The binder, a nanobody, covers a largely helical, hydrophobic surface of the cyanobacterial thiosulfate sulfurtransferase GlpE, where leucines, a proline, a methionine and a tryptophan lie beside an arginine. All structures and binding outcomes here are computed from modelled interfaces rather than measured.

Target sequence: MASISSTQSNVIDLSPAEWVQSSKPLRLLDVRSRFEYTLFHAPNAINLSLPRILMAPVPLLRNWALPKWFWDLSKDEPIAIICLTAHRSPIAAQILANVGFTQVFNVTGGMMAWRKAGLPVCKGHSA

Starting binder: QVKLEESGGGSVQTGGSLRLTCAASGRTSSIYMMGWFRQAPGKEREFVSGIELSDGDTGYADSVKGRFTISRDNAKNTVDLQMNSLKPEDTAIYYCAAVPVLLLRNFGRLLLYWGQGTQVTVSS

Structure prediction before any mutation:
């Protein structure tokens, strides 16, 4: 949700249409539950649930929270975050920005807007 | 409000196997994830393996991948760690830990439940 008097945000909003039109492929993270992800998800989206992302800033929990490949990413890796209705994804996006990622995008309207736009969806446990 | 009890620790020779069990009691519907940490003498506590209770998604530290397998039994409120091909460097106190569901409502304050620990000793 946009704020008129926002003091700081490194998170940039993208609509599903804007994401599709991107000239660079963005890494897409689906922060919904695994169950929600398996019902339908965006092609190539990787599932890293919000509770896991909430654990990420805690050093003891870092390797439980997120896989090694995620921590091996460059901090300037562009990352887009999607959930169902964009309630969870702004929280996840802000946490990733706070742990040092410099190019974090929130997909507005989430998977609901994605599906309304007629964009392709996948099913199952894999991207 | 949640109590975790570990069992199954003990002594084995290199190459042996042990199975640890963590039994959760109390308000177990409030648990989102359960897992295992370990602490060797003179070292900091480290993550070993964890499992998300709702969907069974698992994670492993690199040092134990392929040797350890975590599993859950939601009916019994238990999580097991099958430890195969044990090495002397696996010697540690193993602690069960649980992440509460309320995590989503308490940003920045993560409260874990911990067991008392069970000793695993692997001799040469």
């Amino acid at each position: 949700m946009a704020s008129i008097s926002s003091t700081q945000s490194n998170v940039i909003d993208l609509s599903p249409a804007e994401w599709v039109q991107s000239s660079k492929p963005l890494r897409l993270l689906d922060v919904r539950s695994r169950f929600e992800y398996t019902l339908f998800h965006a092609p190539n989206a990787i599932n890293l649930s919000l509770p896991r992302i909430l654990m990420a800033p805690v050093p003891l929990l870092r390797n439980w929270a997120l896989p090694k490949w995620f921590w091996d990413l460059s901090k300037d890796e562009p990352i887009a975050i999607i959930c169902l209705t964009a309630h969870r994804s702004p929280i996840a996006a802000q946490i990733l920005a706070n742990v040092g990622f410099t190019q974090v995008f929130n997909v507005t309207g989430g998977m609901m807007a994605w599906r309304k736009a007629g964009l392709p969806v996948c099913k199952g446990h894999s991207a | 409000q949640v109590k975790l009890e570990e069992s199954g620790g003990g002594s084995v020779q290199t190459g042996g196997s042990l199975r640890l069990t963590c039994a959760a009691s109390g308000r177990t519907s409030s648990i989102y994830m359960m897992g295992w940490f370990r602490q060797a003498p003179g070292k900091e506590r480290e993550f070993v393996s964890g499992i998300e209770l709702s969907d069974g998604d698992t994670g492993y530290a690199d040092s134990v991948k392929g040797r350890f397998t975590i599993s859950r039994d939601n009916a019994k409120n238990t999580v097991d760690l099958q430890m195969n091909s044990l090495k002397p460097e696996d010697t540690a106190i193993y602690y069960c830990a649980a992440v509460p569901v309320l995590l989503l409502r308490n940003f920045g304050r993560l409260l874990l439940y911990w067991g008392q620990g069970t000793q695993v000793t692997v001799s040469s």

Numbering runs sequentially along each chain, with no antibody scheme, and residues are the binder's unless marked as the target's. Each variant is built on and compared with the reference, the best design so far.

If you tried histidine in place of Tyr32 and alanine in place of Gly108, what outcome for binding would you anticipate?

Prediction: An improvement. In CDR1, histidine keeps tyrosine's contact with target Pro51. In CDR3, glycine had no steady partner, whereas alanine's methyl meets target Leu54 and Ile91. The pose shifts, bringing Val101 onto target Pro51 and Leu110 onto target Leu54. This comparison cannot divide the credit, and both substitutions enter the reference.

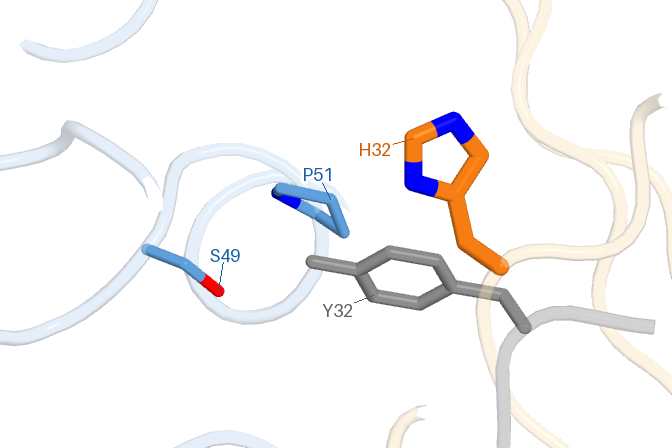
Histidine in place of Tyr32 near target Ser49 and Pro51, with the old side chain gray, the new one orange and target residues blue. In every panel, a dashed line is a polar contact in that particular model; the text follows the consensus of the predictions, so the two can differ.

Is binding better with arginine in place of Met33, or not?

Prediction: Better, yes. In a shifted pose, this CDR1 arginine retains methionine's contacts with target Arg52, Met55 and Trp64 and adds a hydrogen bond to that tryptophan's backbone. The bond may outweigh having two positive charges close together. Arg33 joins the reference.

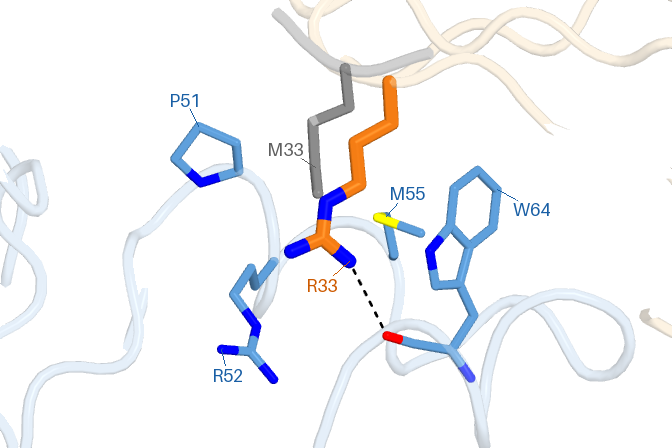
Arginine in place of Met33, with target Pro51, Arg52, Met55 and Trp64.

With serine in place of Val99 and alanine in place of Leu110, is binding tightened or loosened?

Prediction: Loosened considerably. Serine still touches target Trp64, but alanine loses leucine's hold on target Leu54 and Met55. The binder moves, and His32 and Val101 leave target Pro51. Stripping hydrophobic bulk from CDR3 is the likely cost. The reference stands.

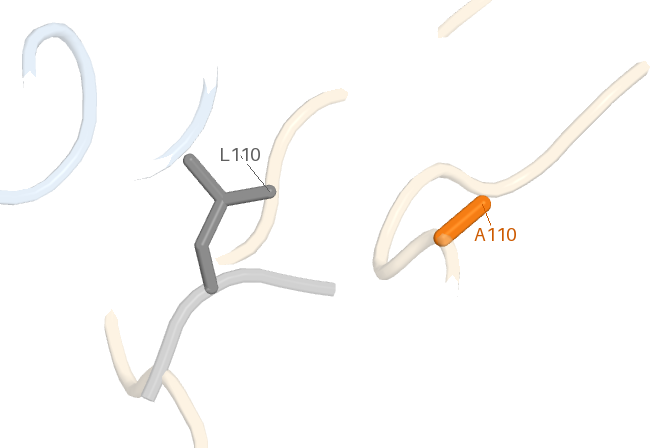
Alanine in place of Leu110, with the old binder laid onto the new pose.

Does isoleucine in place of His32, with valine in place of Leu103, favour binding or disfavour it?

Prediction: Disfavours it. Isoleucine still meets target Pro51, but the shorter valine in CDR3 loses leucine's glancing contact with target Leu50, and Val101 trades target Pro51 for Leu54. Either substitution could be responsible, and neither is kept.

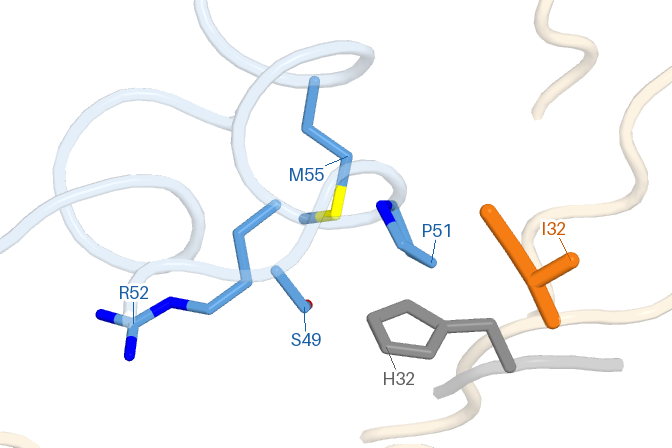
Isoleucine in place of His32, with target Ser49, Pro51, Arg52 and Met55.

What would you expect from asparagine in place of Leu102?

Prediction: A decline, so leucine stays. Neither side chain steadily touches the target, leaving no direct explanation. Arg33 does lose its backbone hydrogen bond, which suggests an indirect effect through the shape of CDR3.

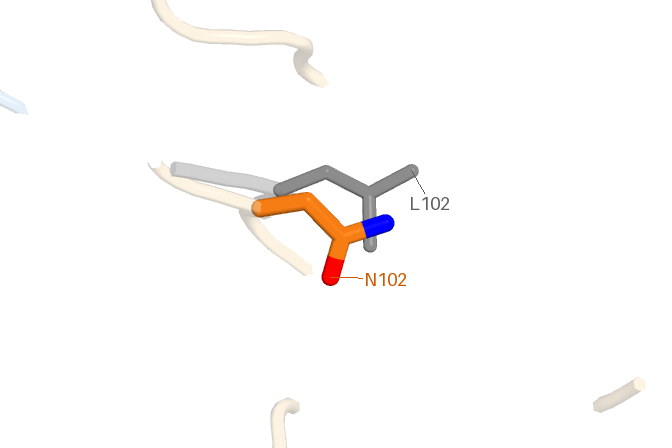
Asparagine in place of Leu102, with no target residue close enough to draw.

Is binding better with phenylalanine in place of Ala108?

Prediction: No, it is far worse. The ring keeps target Leu54 and Ile91 and adds Leu50. However, His32 leaves target Pro51, and Arg33 exchanges its bond to the target backbone for one to target Ser49. The bulk probably disturbs the fit elsewhere. Alanine remains.

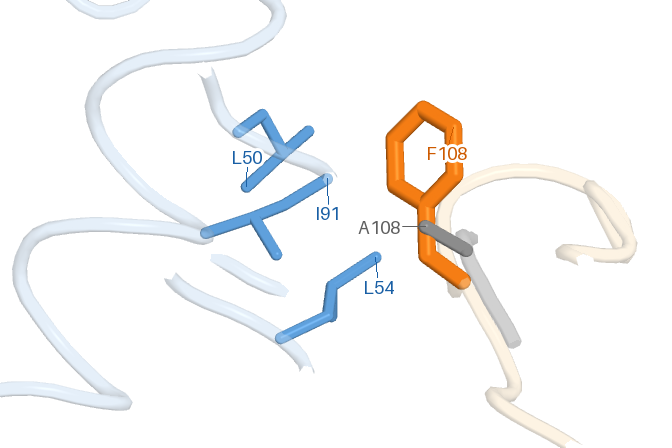
Phenylalanine in place of Ala108, with target Leu50, Leu54 and Ile91.

Does glycine in place of Ala108 tighten binding or loosen it?

Prediction: Loosens it greatly, by the look of it. Without the methyl, this position loses target Leu54 and Ile91. The pose shifts, Arg33's backbone bond disappears, and a new salt bridge from Asp57 to target Arg52 does not compensate. This reversal isolates alanine's value, and the reference keeps it.

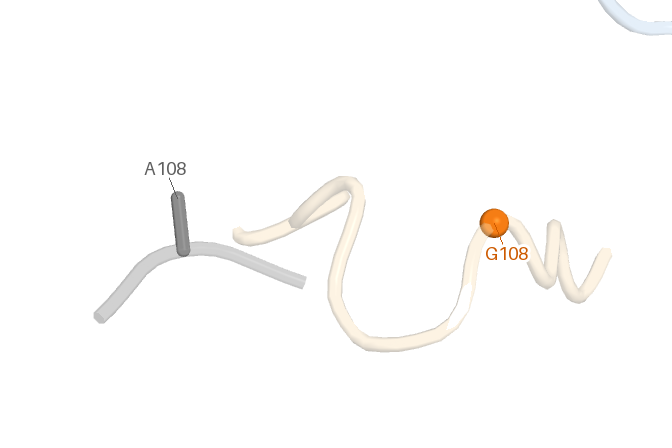
Glycine in place of Ala108, with the old binder laid onto the new pose.

Does serine in place of Val101 favour binding or disfavour it?

Prediction: Disfavours it. Valine in CDR3 rests against target Pro51, while the small, polar serine finds no lasting partner. His32 also leaves that proline as the binder moves, so valine may help seat both loops. It is retained.

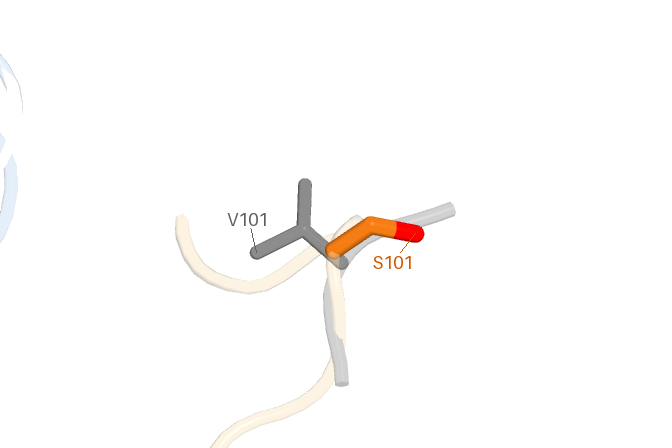
Serine in place of Val101, with the old binder laid onto the new pose.

If you tried threonine in place of Arg33 and leucine in place of Val99, what would you anticipate?

Prediction: A decline. Threonine keeps target Met55 and Trp64 but lacks the backbone bond, and leucine moves from target Trp64 to Met55 and Leu61. Glu52 and Asp57 gain salt bridges to target Arg52, apparently too little recompense. The reference is unchanged.

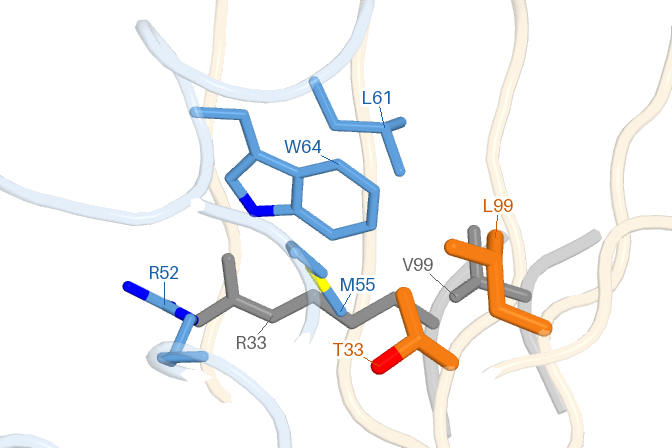
Threonine in place of Arg33 and leucine in place of Val99, with target Arg52, Met55, Leu61 and Trp64.

Is binding better with glycine in place of Ala108 and alanine in place of Leu110, or not?

Prediction: Not. It is much worse. Both positions lose target Leu54, along with target Ile91 and Met55 respectively, and in the shifted pose Ala110 reaches only target Val58. Glycine alone was already very costly, so the share due to Ala110 is unclear. Both are dropped.

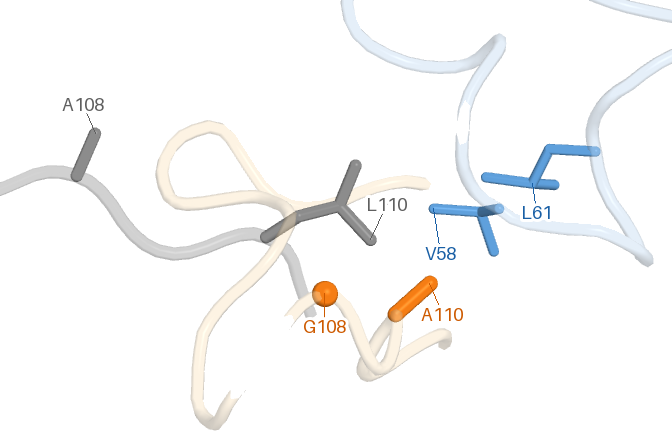
Alanine in place of Leu110 and glycine in place of Ala108, with target Val58 and Leu61 and the old binder laid onto the new pose.

With methionine in place of both Gly50 and Phe107, is binding tightened or loosened?

Prediction: Markedly loosened. In CDR2, Met50 presses against target Trp64, which glycine only grazed. In CDR3, Met107 brushes target Ile91 as phenylalanine did. These contacts do not explain the drop, though crowding at the tryptophan is possible. Neither goes forward.

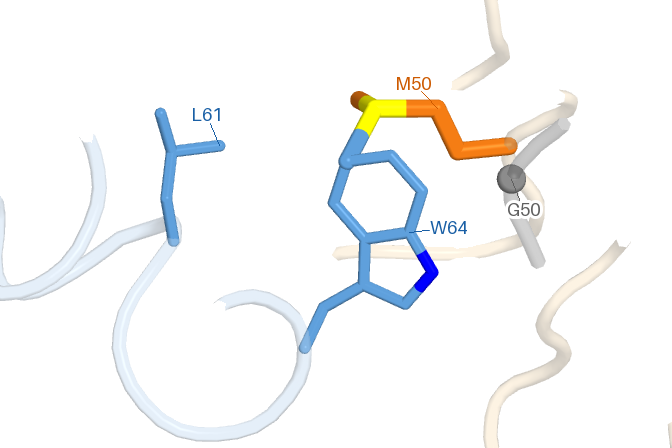
Methionine in place of Gly50, with target Leu61 and Trp64.

Does valine in place of Ala108 favour binding or disfavour it?

Prediction: Disfavours it. Valine keeps target Leu54 but swaps Ile91 for Leu50, and Arg33's backbone bond is lost. Given the glycine and phenylalanine variants, the site seems to suit about one methyl group. Alanine stays.

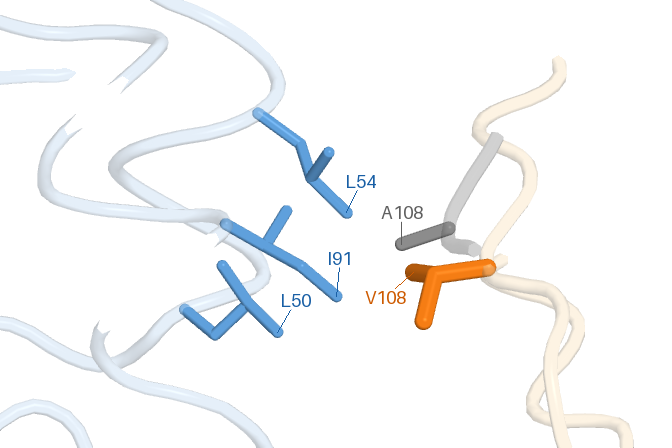
Valine in place of Ala108, with target Leu50, Leu54 and Ile91.

What would you anticipate from aspartate in place of Arg33 and methionine in place of Ala108?

Prediction: A decline. Aspartate turns the like-charge pairing with target Arg52 into a salt bridge but gives up the backbone bond. Methionine, like valine, trades target Ile91 for Leu50. Complementary charge does not rescue this pair, and the reference holds.

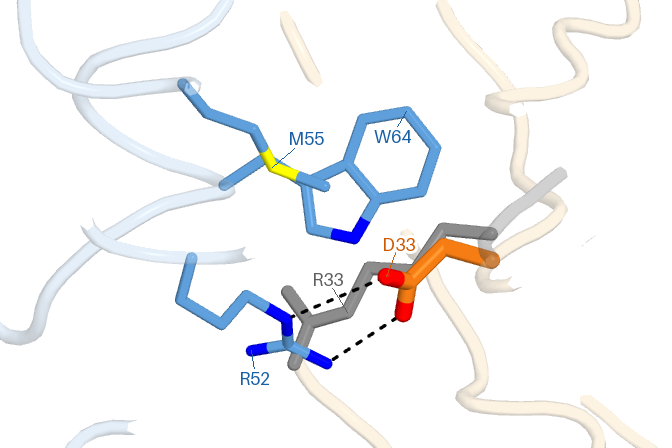
Aspartate in place of Arg33, with target Arg52, Met55 and Trp64.

Is binding better with arginine in place of His32 and isoleucine in place of Arg33?

Prediction: No, it is worse. Arg32 keeps target Pro51, and Ile33 touches target Pro51, Met55 and Trp64, but its side chain cannot hydrogen-bond. In the shifted pose, new bonds from Glu52 to target Ser49 and from Asp55 to target Arg34's backbone seem insufficient. Both substitutions are discarded.

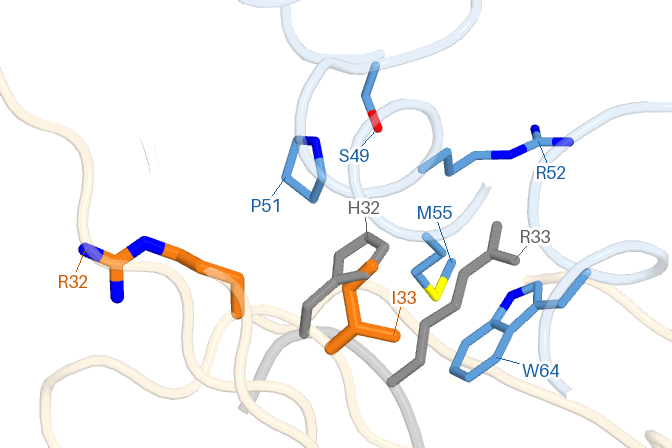
Isoleucine in place of Arg33 and arginine in place of His32, with target Ser49, Pro51, Arg52, Met55 and Trp64.

With tyrosine in place of His32 and methionine in place of Leu110, is binding tightened or loosened?

Prediction: Tightened, by the look of it. The restored tyrosine spans target Pro51 and Met55, where histidine met only the proline. Flexible methionine keeps leucine's contacts with target Leu54 and Met55 and extends to Leu61, while Arg105 gains target His87. Broader hydrophobic coverage plausibly helps, though neither substitution is isolated. Both enter the reference.

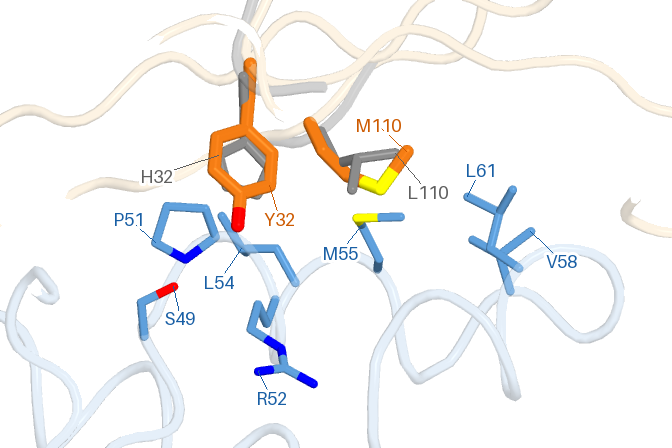
Methionine in place of Leu110 and tyrosine in place of His32, with target residues including Pro51, Leu54, Met55 and Leu61.

Does methionine in place of Gly35 favour binding or disfavour it?

Prediction: Strongly disfavours it. Glycine in CDR1 lies just within reach of target Trp64, and with methionine the complex cannot be modelled with confidence. A long side chain may take up space the tryptophan needs. Glycine stays.

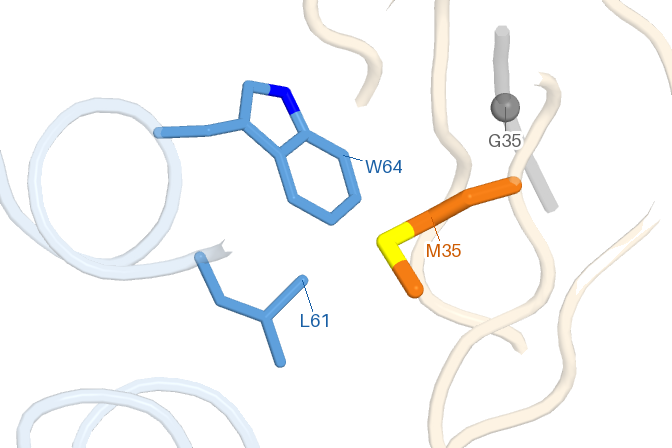
Methionine in place of Gly35, with target Leu61 and Trp64.

The best design overall carries Arg33, Ala108 and Met110, with Tyr32 restored. It is predicted to bind far better than the start, through a confidently modelled interface.

Final binder: QVKLEESGGGSVQTGGSLRLTCAASGRTSSIYRMGWFRQAPGKEREFVSGIELSDGDTGYADSVKGRFTISRDNAKNTVDLQMNSLKPEDTAIYYCAAVPVLLLRNFARMLLYWGQGTQVTVSS

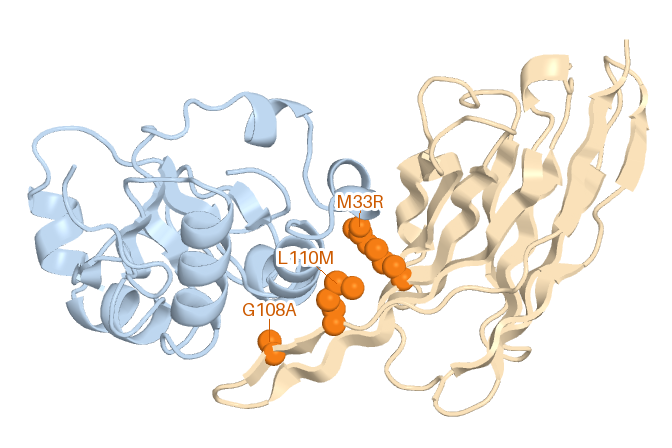
The final complex, with the target pale blue, the binder pale orange and side chains that differ from the start as orange spheres.

What does this target want from a binder?

The predictions favour broad but closely fitted hydrophobic cover. Tyr32, Val101 and Leu103 surround target Pro51, alanine at 108 fits against target Leu54 and Ile91, and a long nonpolar side chain at 110 spans target Leu54, Met55 and Leu61. Val99 meets target Met55 and Trp64, while framework Phe37, Phe47 and Trp114 together cover target Leu60, Leu61 and Trp64. At 33 they favour arginine, which bonds to target Trp64's backbone despite the neighbouring positive charge.

They argue against removing or enlarging the methyl at 108, putting small polar residues at 101 or 102, and adding bulk at Gly35. Less certainly, since these changes came in pairs, they discourage enlarging Gly50, shrinking 110 and giving up Arg33 for salt bridges to target Arg52.